# Tuning a minibinder against a nuclear transport factor 2 family protein

The starting design is a helical minibinder of 63 residues, modelled against a nuclear transport factor 2 family protein from Alphaproteobacteria. All structures and binding effects described here are computed, not measured in a laboratory.

Target sequence: MEYWNCGANGRSGARGGNMTDKEIATRLRRLEDREEIRVLVALYSKHVDDHDFSALATLWAPDARYSWKDSPDVTIGGEKVAALLKSRIEPTGPSFHVNHDHVIEFGDDPDHATGLVCAHAETSGPTGQNMAAIRYHDRYVRHGGQWKFAERALAFLYFTPVGDYHEIMRAEHRMRLPNGKTLLAHWPTFQS

Starting binder sequence: GEVTKDELMEISDKIVKLAKENPDNAEIKELAIYSFFFMELDREEAMEELKESYDRAMELRAQ

The two are predicted to dock like this:
């Protein structure tokens, strides 16, 4: 059983293997930050699927950005992002967004982080169901004591009617719309 | 090239409004759902698709 010396602020001198109170607090904050960021990402999916637009709106920083990955057409402003998402989601039927792995990275600024979320979604509309595979390219910021989205950029591997799923991974155009139009997928976008 | 994102968003918002005003009309709702995907086309193509979608939604509403 290892016993830490918790006495007197830990500033009275270094012992081999002991951390300072400041080092402990920093490491604990990083653990809490990771958990809070994971909850933020989970809440996005929950609020989207529940059509809880008022809760969804609370997740965005005031200057948040929302777009497709690398698109020059970016929605800027937390209120504008919230209004956009409500407009896109409100007419849809049941959906199921599932977040998988979440890579979180912290830089020098303790109030900022980045994330890469791998996700699948099942979505529905009046005429049928769709499947999507998505990478969310995220920036997070601590605002008012809470982690918020500073940016979320979507990169689709595919978005397809369920009926096309059996072939979608062999297709060059993996974004398929109900009016018959197709788009290139956003990834893989490997550049040599 | 002179088509702006704000102009595209304006038409998309009109389609969404029509869907909200006609909640029992599945076709108008479908036009609203997919209008946002059209915004990711080249801007002139997006404008063409959005205008066509809006005209169709207005026609459906009048029935």
């Amino acid at each position: 059983m290892e016993y830490w010396n918790c006495g007197a602020n830990g500033r009275s001198g270094a012992r081999g293997g002991n951390m300072t109170d400041k080092e402990i607090a920093t490491r604990l904050r990083r653990l809490e930050d990771r958990e809070e960021i994971r909850v933020l990402v989970a809440l996005y999916s929950k609020h989207v699927d529940d059509h809880d637009f008022s809760a969804l709106a609370t997740l965005w920083a005031p200057d948040a950005r929302y777009s497709w990955k690398d698109s020059p057409d970016v929605t800027i402003g937390g209120e504008k992002v919230a209004a956009l998402l409500k407009s896109r989601i409100e007419p849809t039927g049941p959906s199921f967004h599932v977040n998988h792995d979440h890579v979180i990275e912290f830089g020098d600024d303790p109030d900022h982080a980045t994330g890469l979320v791998c996700a699948h979604a099942e979505t529905s509309g009046p005429t049928g169901q769709n499947m999507a595979a998505i990478r969310y390219h995220d920036r997070y910021v601590r605002h008012g004591g809470q982690w918020k989205f500073a940016e979320r950029a979507l990169a689709f591997l595919y978005f397809t009617p369920v009926g096309d799923y059996h072939e979608i991974m062999r297709a060059e155009h993996r974004m398929r719309l109900p009016n018959g139009k197709t788009l290139l997928a956003h990834w893989p976008t490997f550049q040599s | 090239g002179e088509v702006t994102k704000d102009e595209l968003m304006e038409i998309s918002d009109k389609i969404v409004k029509l869907a909200k005003e006609n909640p029992d009309n599945a076709e108008i709702k479908e036009l609203a759902i997919y209008s946002f995907f059209f915004m990711e086309l080249d801007r002139e193509e997006a404008m063409e698709e959005l205008k066509e979608s809006y005209d169709r939604a207005m026609e459906l509403r009048a029935q």

Binder helix 2 supplies most of the interface. Its F37 rests against target W68, F159 and L177, F36 lies along target L84, S87 and R88, and E40 meets W68. On helix 1, K5 reaches target D73, V74 and T75, while V16 touches target S87. Salt bridges join binder K20 to target E90 and, from helix 3, R43 to target D73 and both E45 and E49 to target K181.

Each trial mutates the best design so far, called the reference, and is compared with it. All mutations are in the binder, and residues numbered above 63 belong to the target.

## Trial 1: K20L and L41S

Predicted affinity is about unchanged, and the starting design remains the reference. L20 trades the salt bridge with target E90 for packing against E90 and P91, while S41, in a loop, gives up a glancing contact with K181 and L183. Neither original side chain appears essential, though their effects could offset each other.

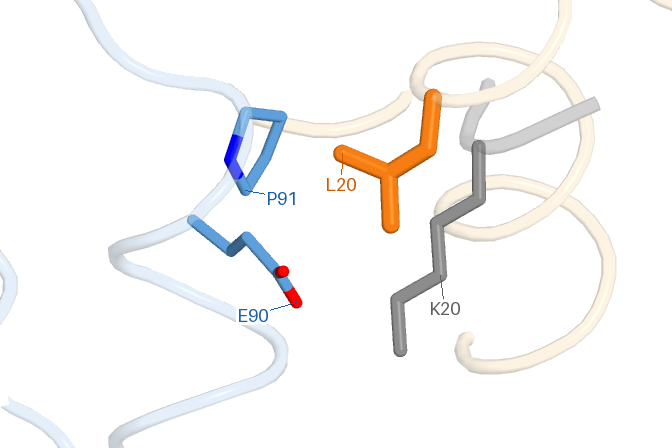
K20L beside target E90 and P91, with the old side chain gray, the new one orange and the target's residues blue. In every panel, a dashed line is a polar contact in that particular model; a bond that most other predictions lack is treated as absent in the text.

## Trial 2: K5F

This mutation is predicted to strengthen binding and is carried forward. Lysine's hydrogen bonds to target T75 and the V74 backbone give way to a ring packed against D73 and V74, suggesting that this loop suits a broad nonpolar partner. Elsewhere, binder S12 and D13 gain polar contacts with target R88, and E40 gains a hydrogen bond to H186.

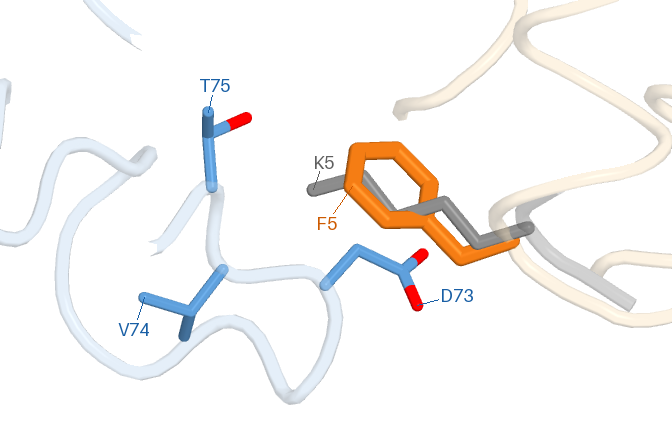
K5F with target D73, V74 and T75.

## Trial 3: R43I

Predicted affinity decreases sharply. Arginine forms a salt bridge with target D73, whereas isoleucine makes no lasting contact. The shorter, uncharged side chain probably removes an anchor for helix 3 and offers nothing in return.

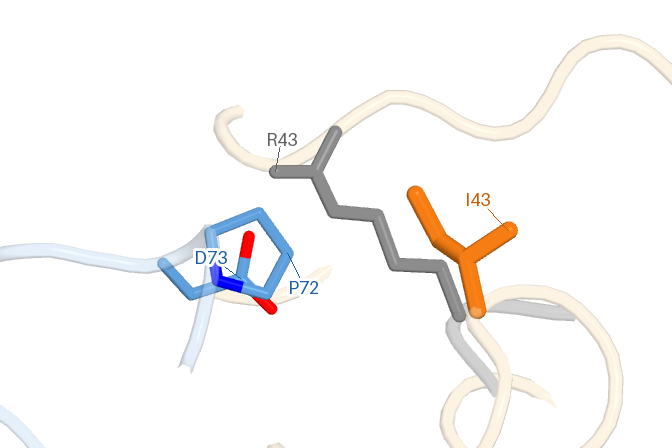
R43I with target P72 and D73.

## Trial 4: S35T

The modelled interaction gets stronger, so T35 joins F5 in the reference. Serine at this helix 2 position only grazes target R88, but threonine hydrogen-bonds to it, perhaps because the added methyl group steadies the local geometry. Nearby, binder F37 gains packing against target F156, and F38 against L177.

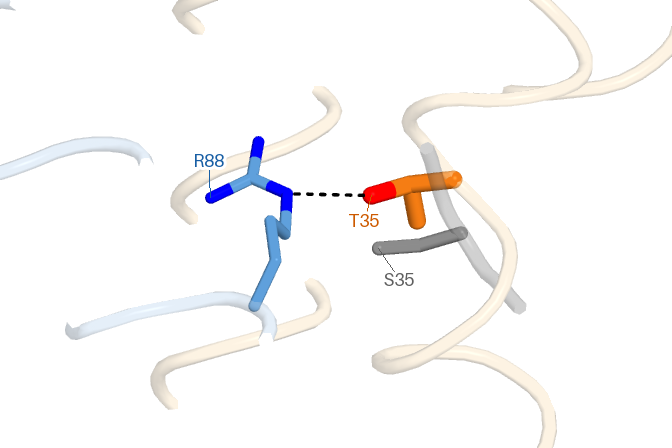
S35T with target R88.

## Trial 5: A26V

Valine is predicted to weaken binding. Like alanine, it touches target P126, but further along helix 2, F37 loses its contact with F156. The branched side chain may nudge the helix out of its best fit.

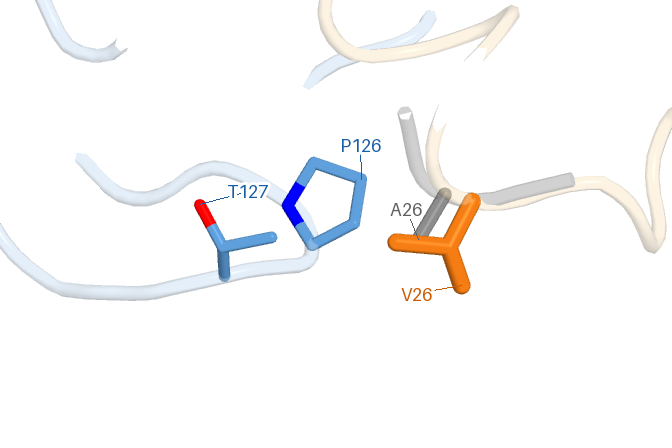
A26V with target P126 and T127.

## Trial 6: F37M and M39Y

Together these helix 2 mutations are predicted to be very harmful. M37 keeps target W68, F159 and L177 but loses F156 and M175. Y39, like the methionine it replaces, only skims the target. Poorer filling of the hydrophobic patch at position 37 is a plausible cause, although this trial cannot separate the mutations.

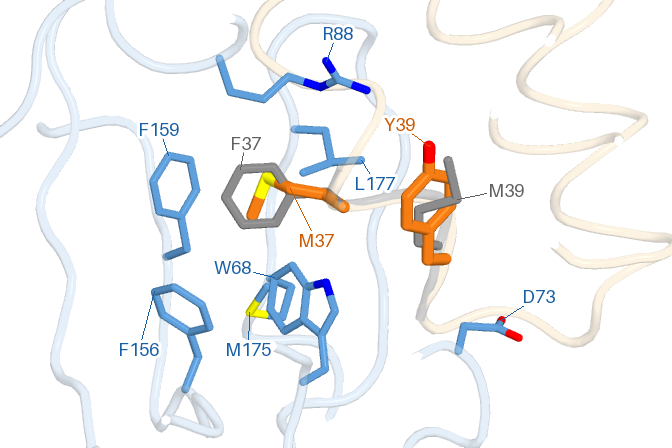
F37M and M39Y with target W68, D73, R88, F156, F159, M175 and L177.

## Trial 7: A26R and F38M

The modelled interaction becomes much weaker. In the reference, A26 sits against target P126 and F38 against L177 and K181. The mutant cannot be placed reliably on the target, so there are no new contacts to interpret. Crowding by arginine, loss of the aromatic ring, or both could be responsible.

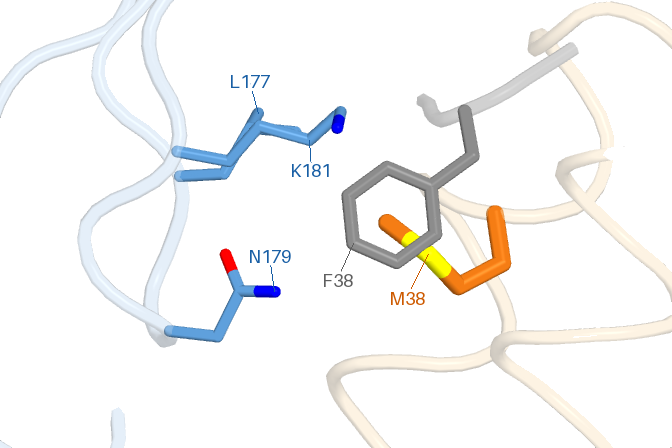
F38M with target L177, N179 and K181.

## Trial 8: V16F

Predicted affinity decreases. The ring keeps valine's contacts with target S87 and R88 and also reaches P91. However, binder I33 loses P91, and K29 and E30 lose contacts with target P126 and T127, respectively. Extra bulk on helix 1 seems to come at the expense of helix 2.

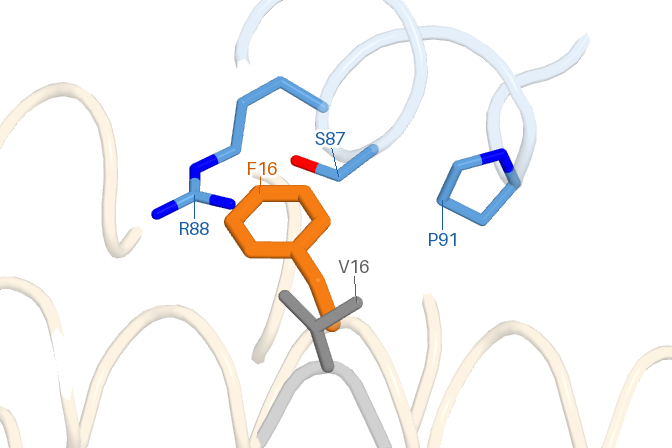
V16F with target S87, R88 and P91.

## Trial 9: R43W

This mutation is predicted to weaken binding greatly. Tryptophan packs against target D73 and V74, with a backbone hydrogen bond to D73 in place of the salt bridge. The binder shifts, moving F5 onto target T75 and K80 and breaking the links from S12 and D13 to R88. In this setting, the new packing apparently fails to repay the lost polar contacts.

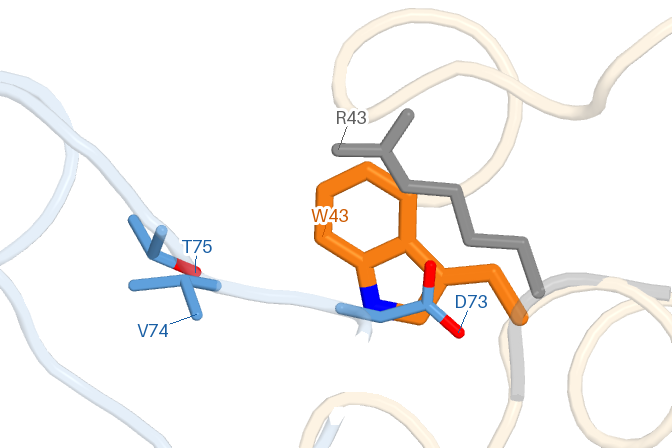
R43W with target D73, V74 and T75, the old binder laid onto the new pose.

## Trial 10: F5L and E40Q

Predicted affinity drops steeply. L5 still touches target D73 but no longer V74. Q40 keeps glutamate's packing against W68 and L183 and its hydrogen bond to H186, though it stops packing against that histidine. The salt bridge from binder D13 to R88 also disappears. Either mutation could account for the decline.

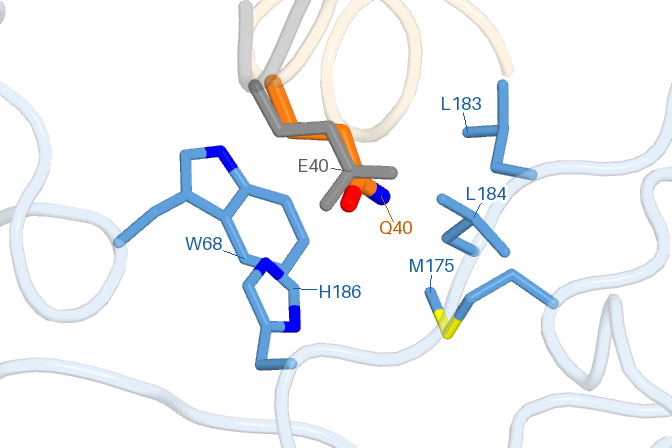
E40Q with target W68, M175, L183, L184 and H186.

## Trial 11: F5L and R43Y

The pair is predicted to be highly harmful. Reference residues F5 and R43 both hold the target loop around D73, and replacing them leaves no dependable model of the complex. Disturbing both holds at once may be the reason.

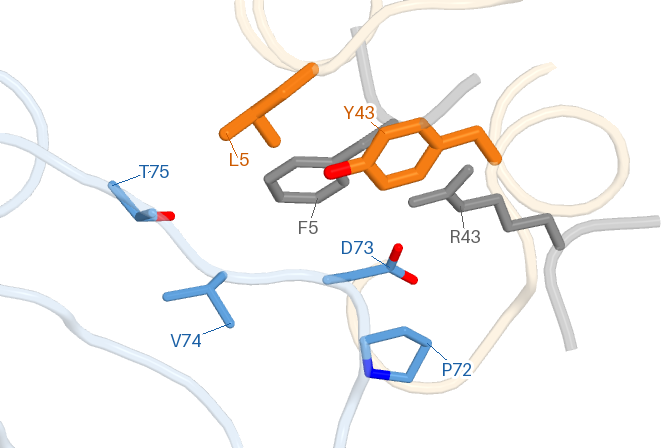
F5L and R43Y with target P72, D73, V74 and T75.

## Trial 12: V16E

Glutamate makes the modelled interaction far weaker. Valine packs against target S87 and R88, and although a negative charge might seem a good partner for R88, no trustworthy binding arrangement emerges. Taken with V16F, this suggests that the site prefers a compact, nonpolar side chain.

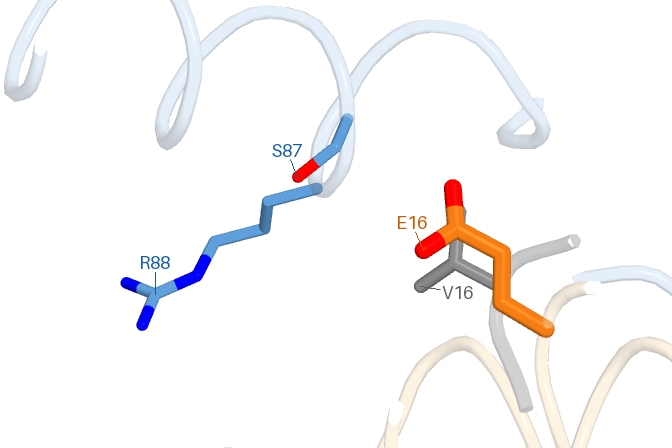
V16E with target S87 and R88.

## Trial 13: F37M

On its own, F37M greatly decreases predicted affinity. As in trial 6, methionine retains target W68, F159 and L177 but misses F156 and M175, so the decline does not require M39Y. A flexible hydrophobic chain seems unable to cover this patch as a flat ring does.

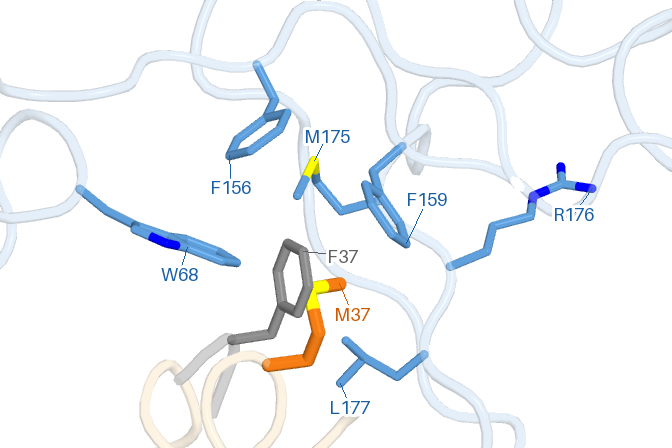
F37M with target W68, F156, F159, M175 and L177.

## Trial 14: F37D

Aspartate is predicted to weaken binding severely. The binder's position becomes too uncertain to assign contacts. The mutation removes the ring and offers a charge to the hydrophobic patch around target W68 and F159, where shedding its water would probably be costly.

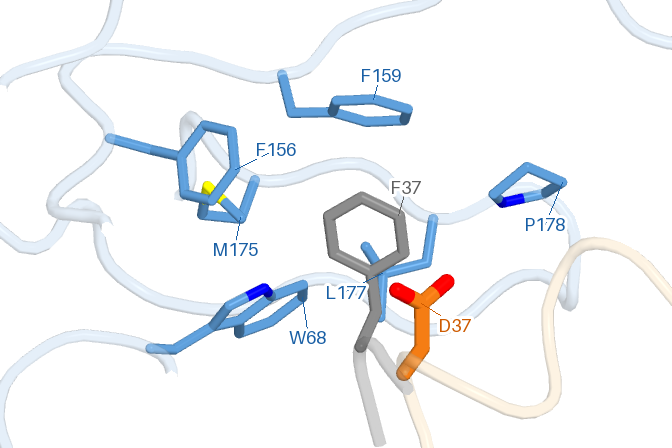
F37D with target W68, F156, F159, M175, L177 and P178.

## Trial 15: M9A

Predicted affinity falls a long way. This helix 1 methionine only brushes target L84 and R88, and alanine makes no steady contact, so the direct loss hardly explains the size of the effect. Binder S12, D13 and V16 all lose contacts with R88, hinting that M9 helps seat the helix.

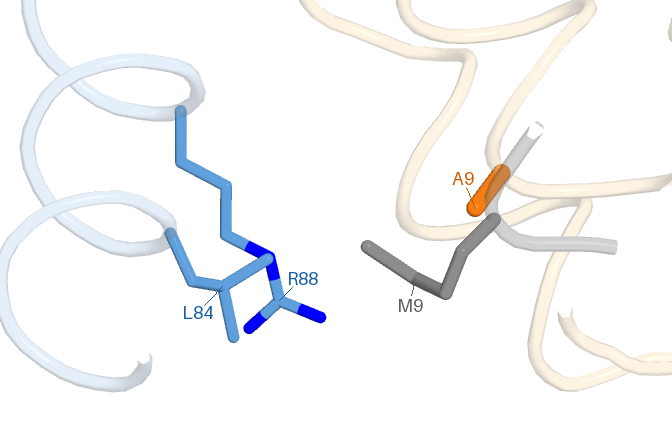
M9A with target L84 and R88.

## Trial 16: E40M and R43W

The modelled interaction gets much stronger, and both mutations enter the reference. Whereas E40 contacts target W68, L183 and H186, M40 packs into the hydrophobic patch of W68, F159, M175 and L177. W43 again replaces the salt bridge with packing against D73 and V74 and a backbone hydrogen bond to D73. The binder shifts, bringing F5 against target T75, K80 and L84.

Only E40M distinguishes this design from that of trial 9, so methionine is predicted to be very helpful when W43 is present. It may anchor the shifted binder where a charged glutamate fits poorly. E40M is untested alone, so whether it needs W43 remains open.

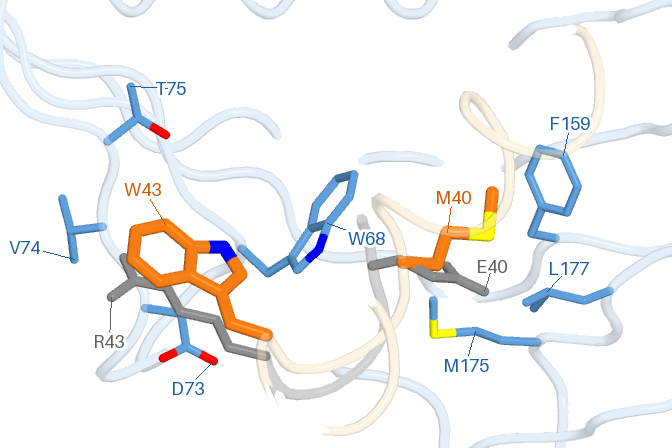
E40M and R43W with target W68, D73, V74, T75, F159, M175 and L177, the old binder laid onto the new pose.

## The design with K5F, S35T, E40M and R43W

The trial 16 design is the best overall. Its interface is modelled with confidence, and its predicted binding is far stronger than that of the starting design.

Final binder sequence: GEVTFDELMEISDKIVKLAKENPDNAEIKELAIYTFFFMMLDWEEAMEELKESYDRAMELRAQ

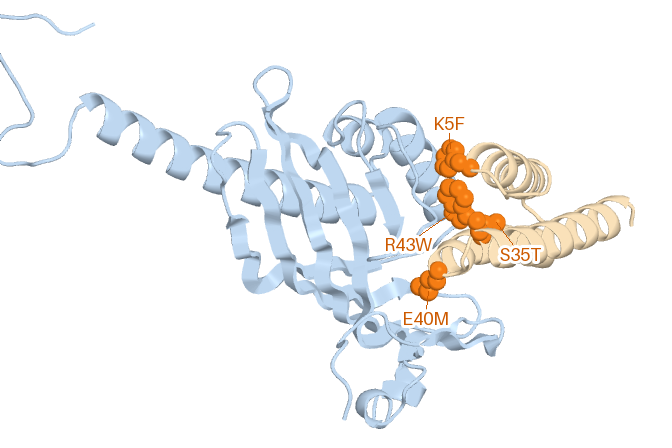
The whole final complex, with the target pale blue, the binder pale orange and side chains that differ from the start as orange spheres.

## What this target wants from a binder

The predictions favor a hydrophobic center on binder helix 2, facing the target patch around W68, F159, M175 and L177. Position 37 does best as phenylalanine, with methionine and aspartate both strongly disfavored. Position 40 does well as methionine alongside W43. Without M40, arginine is preferred at 43 over every replacement tried, probably for its salt bridge to target D73.

Around that center, the predictions favor an aromatic ring at binder position 5, methionine over alanine at 9, and threonine at 35 beside target R88. They favor compact side chains at 16 and 26, and argue against added bulk at either or a negative charge at 16. Binder positions 20 and 41 appear more tolerant. These preferences depend on context: R43W is predicted to be very harmful alone, yet belongs to the most favored design when paired with E40M.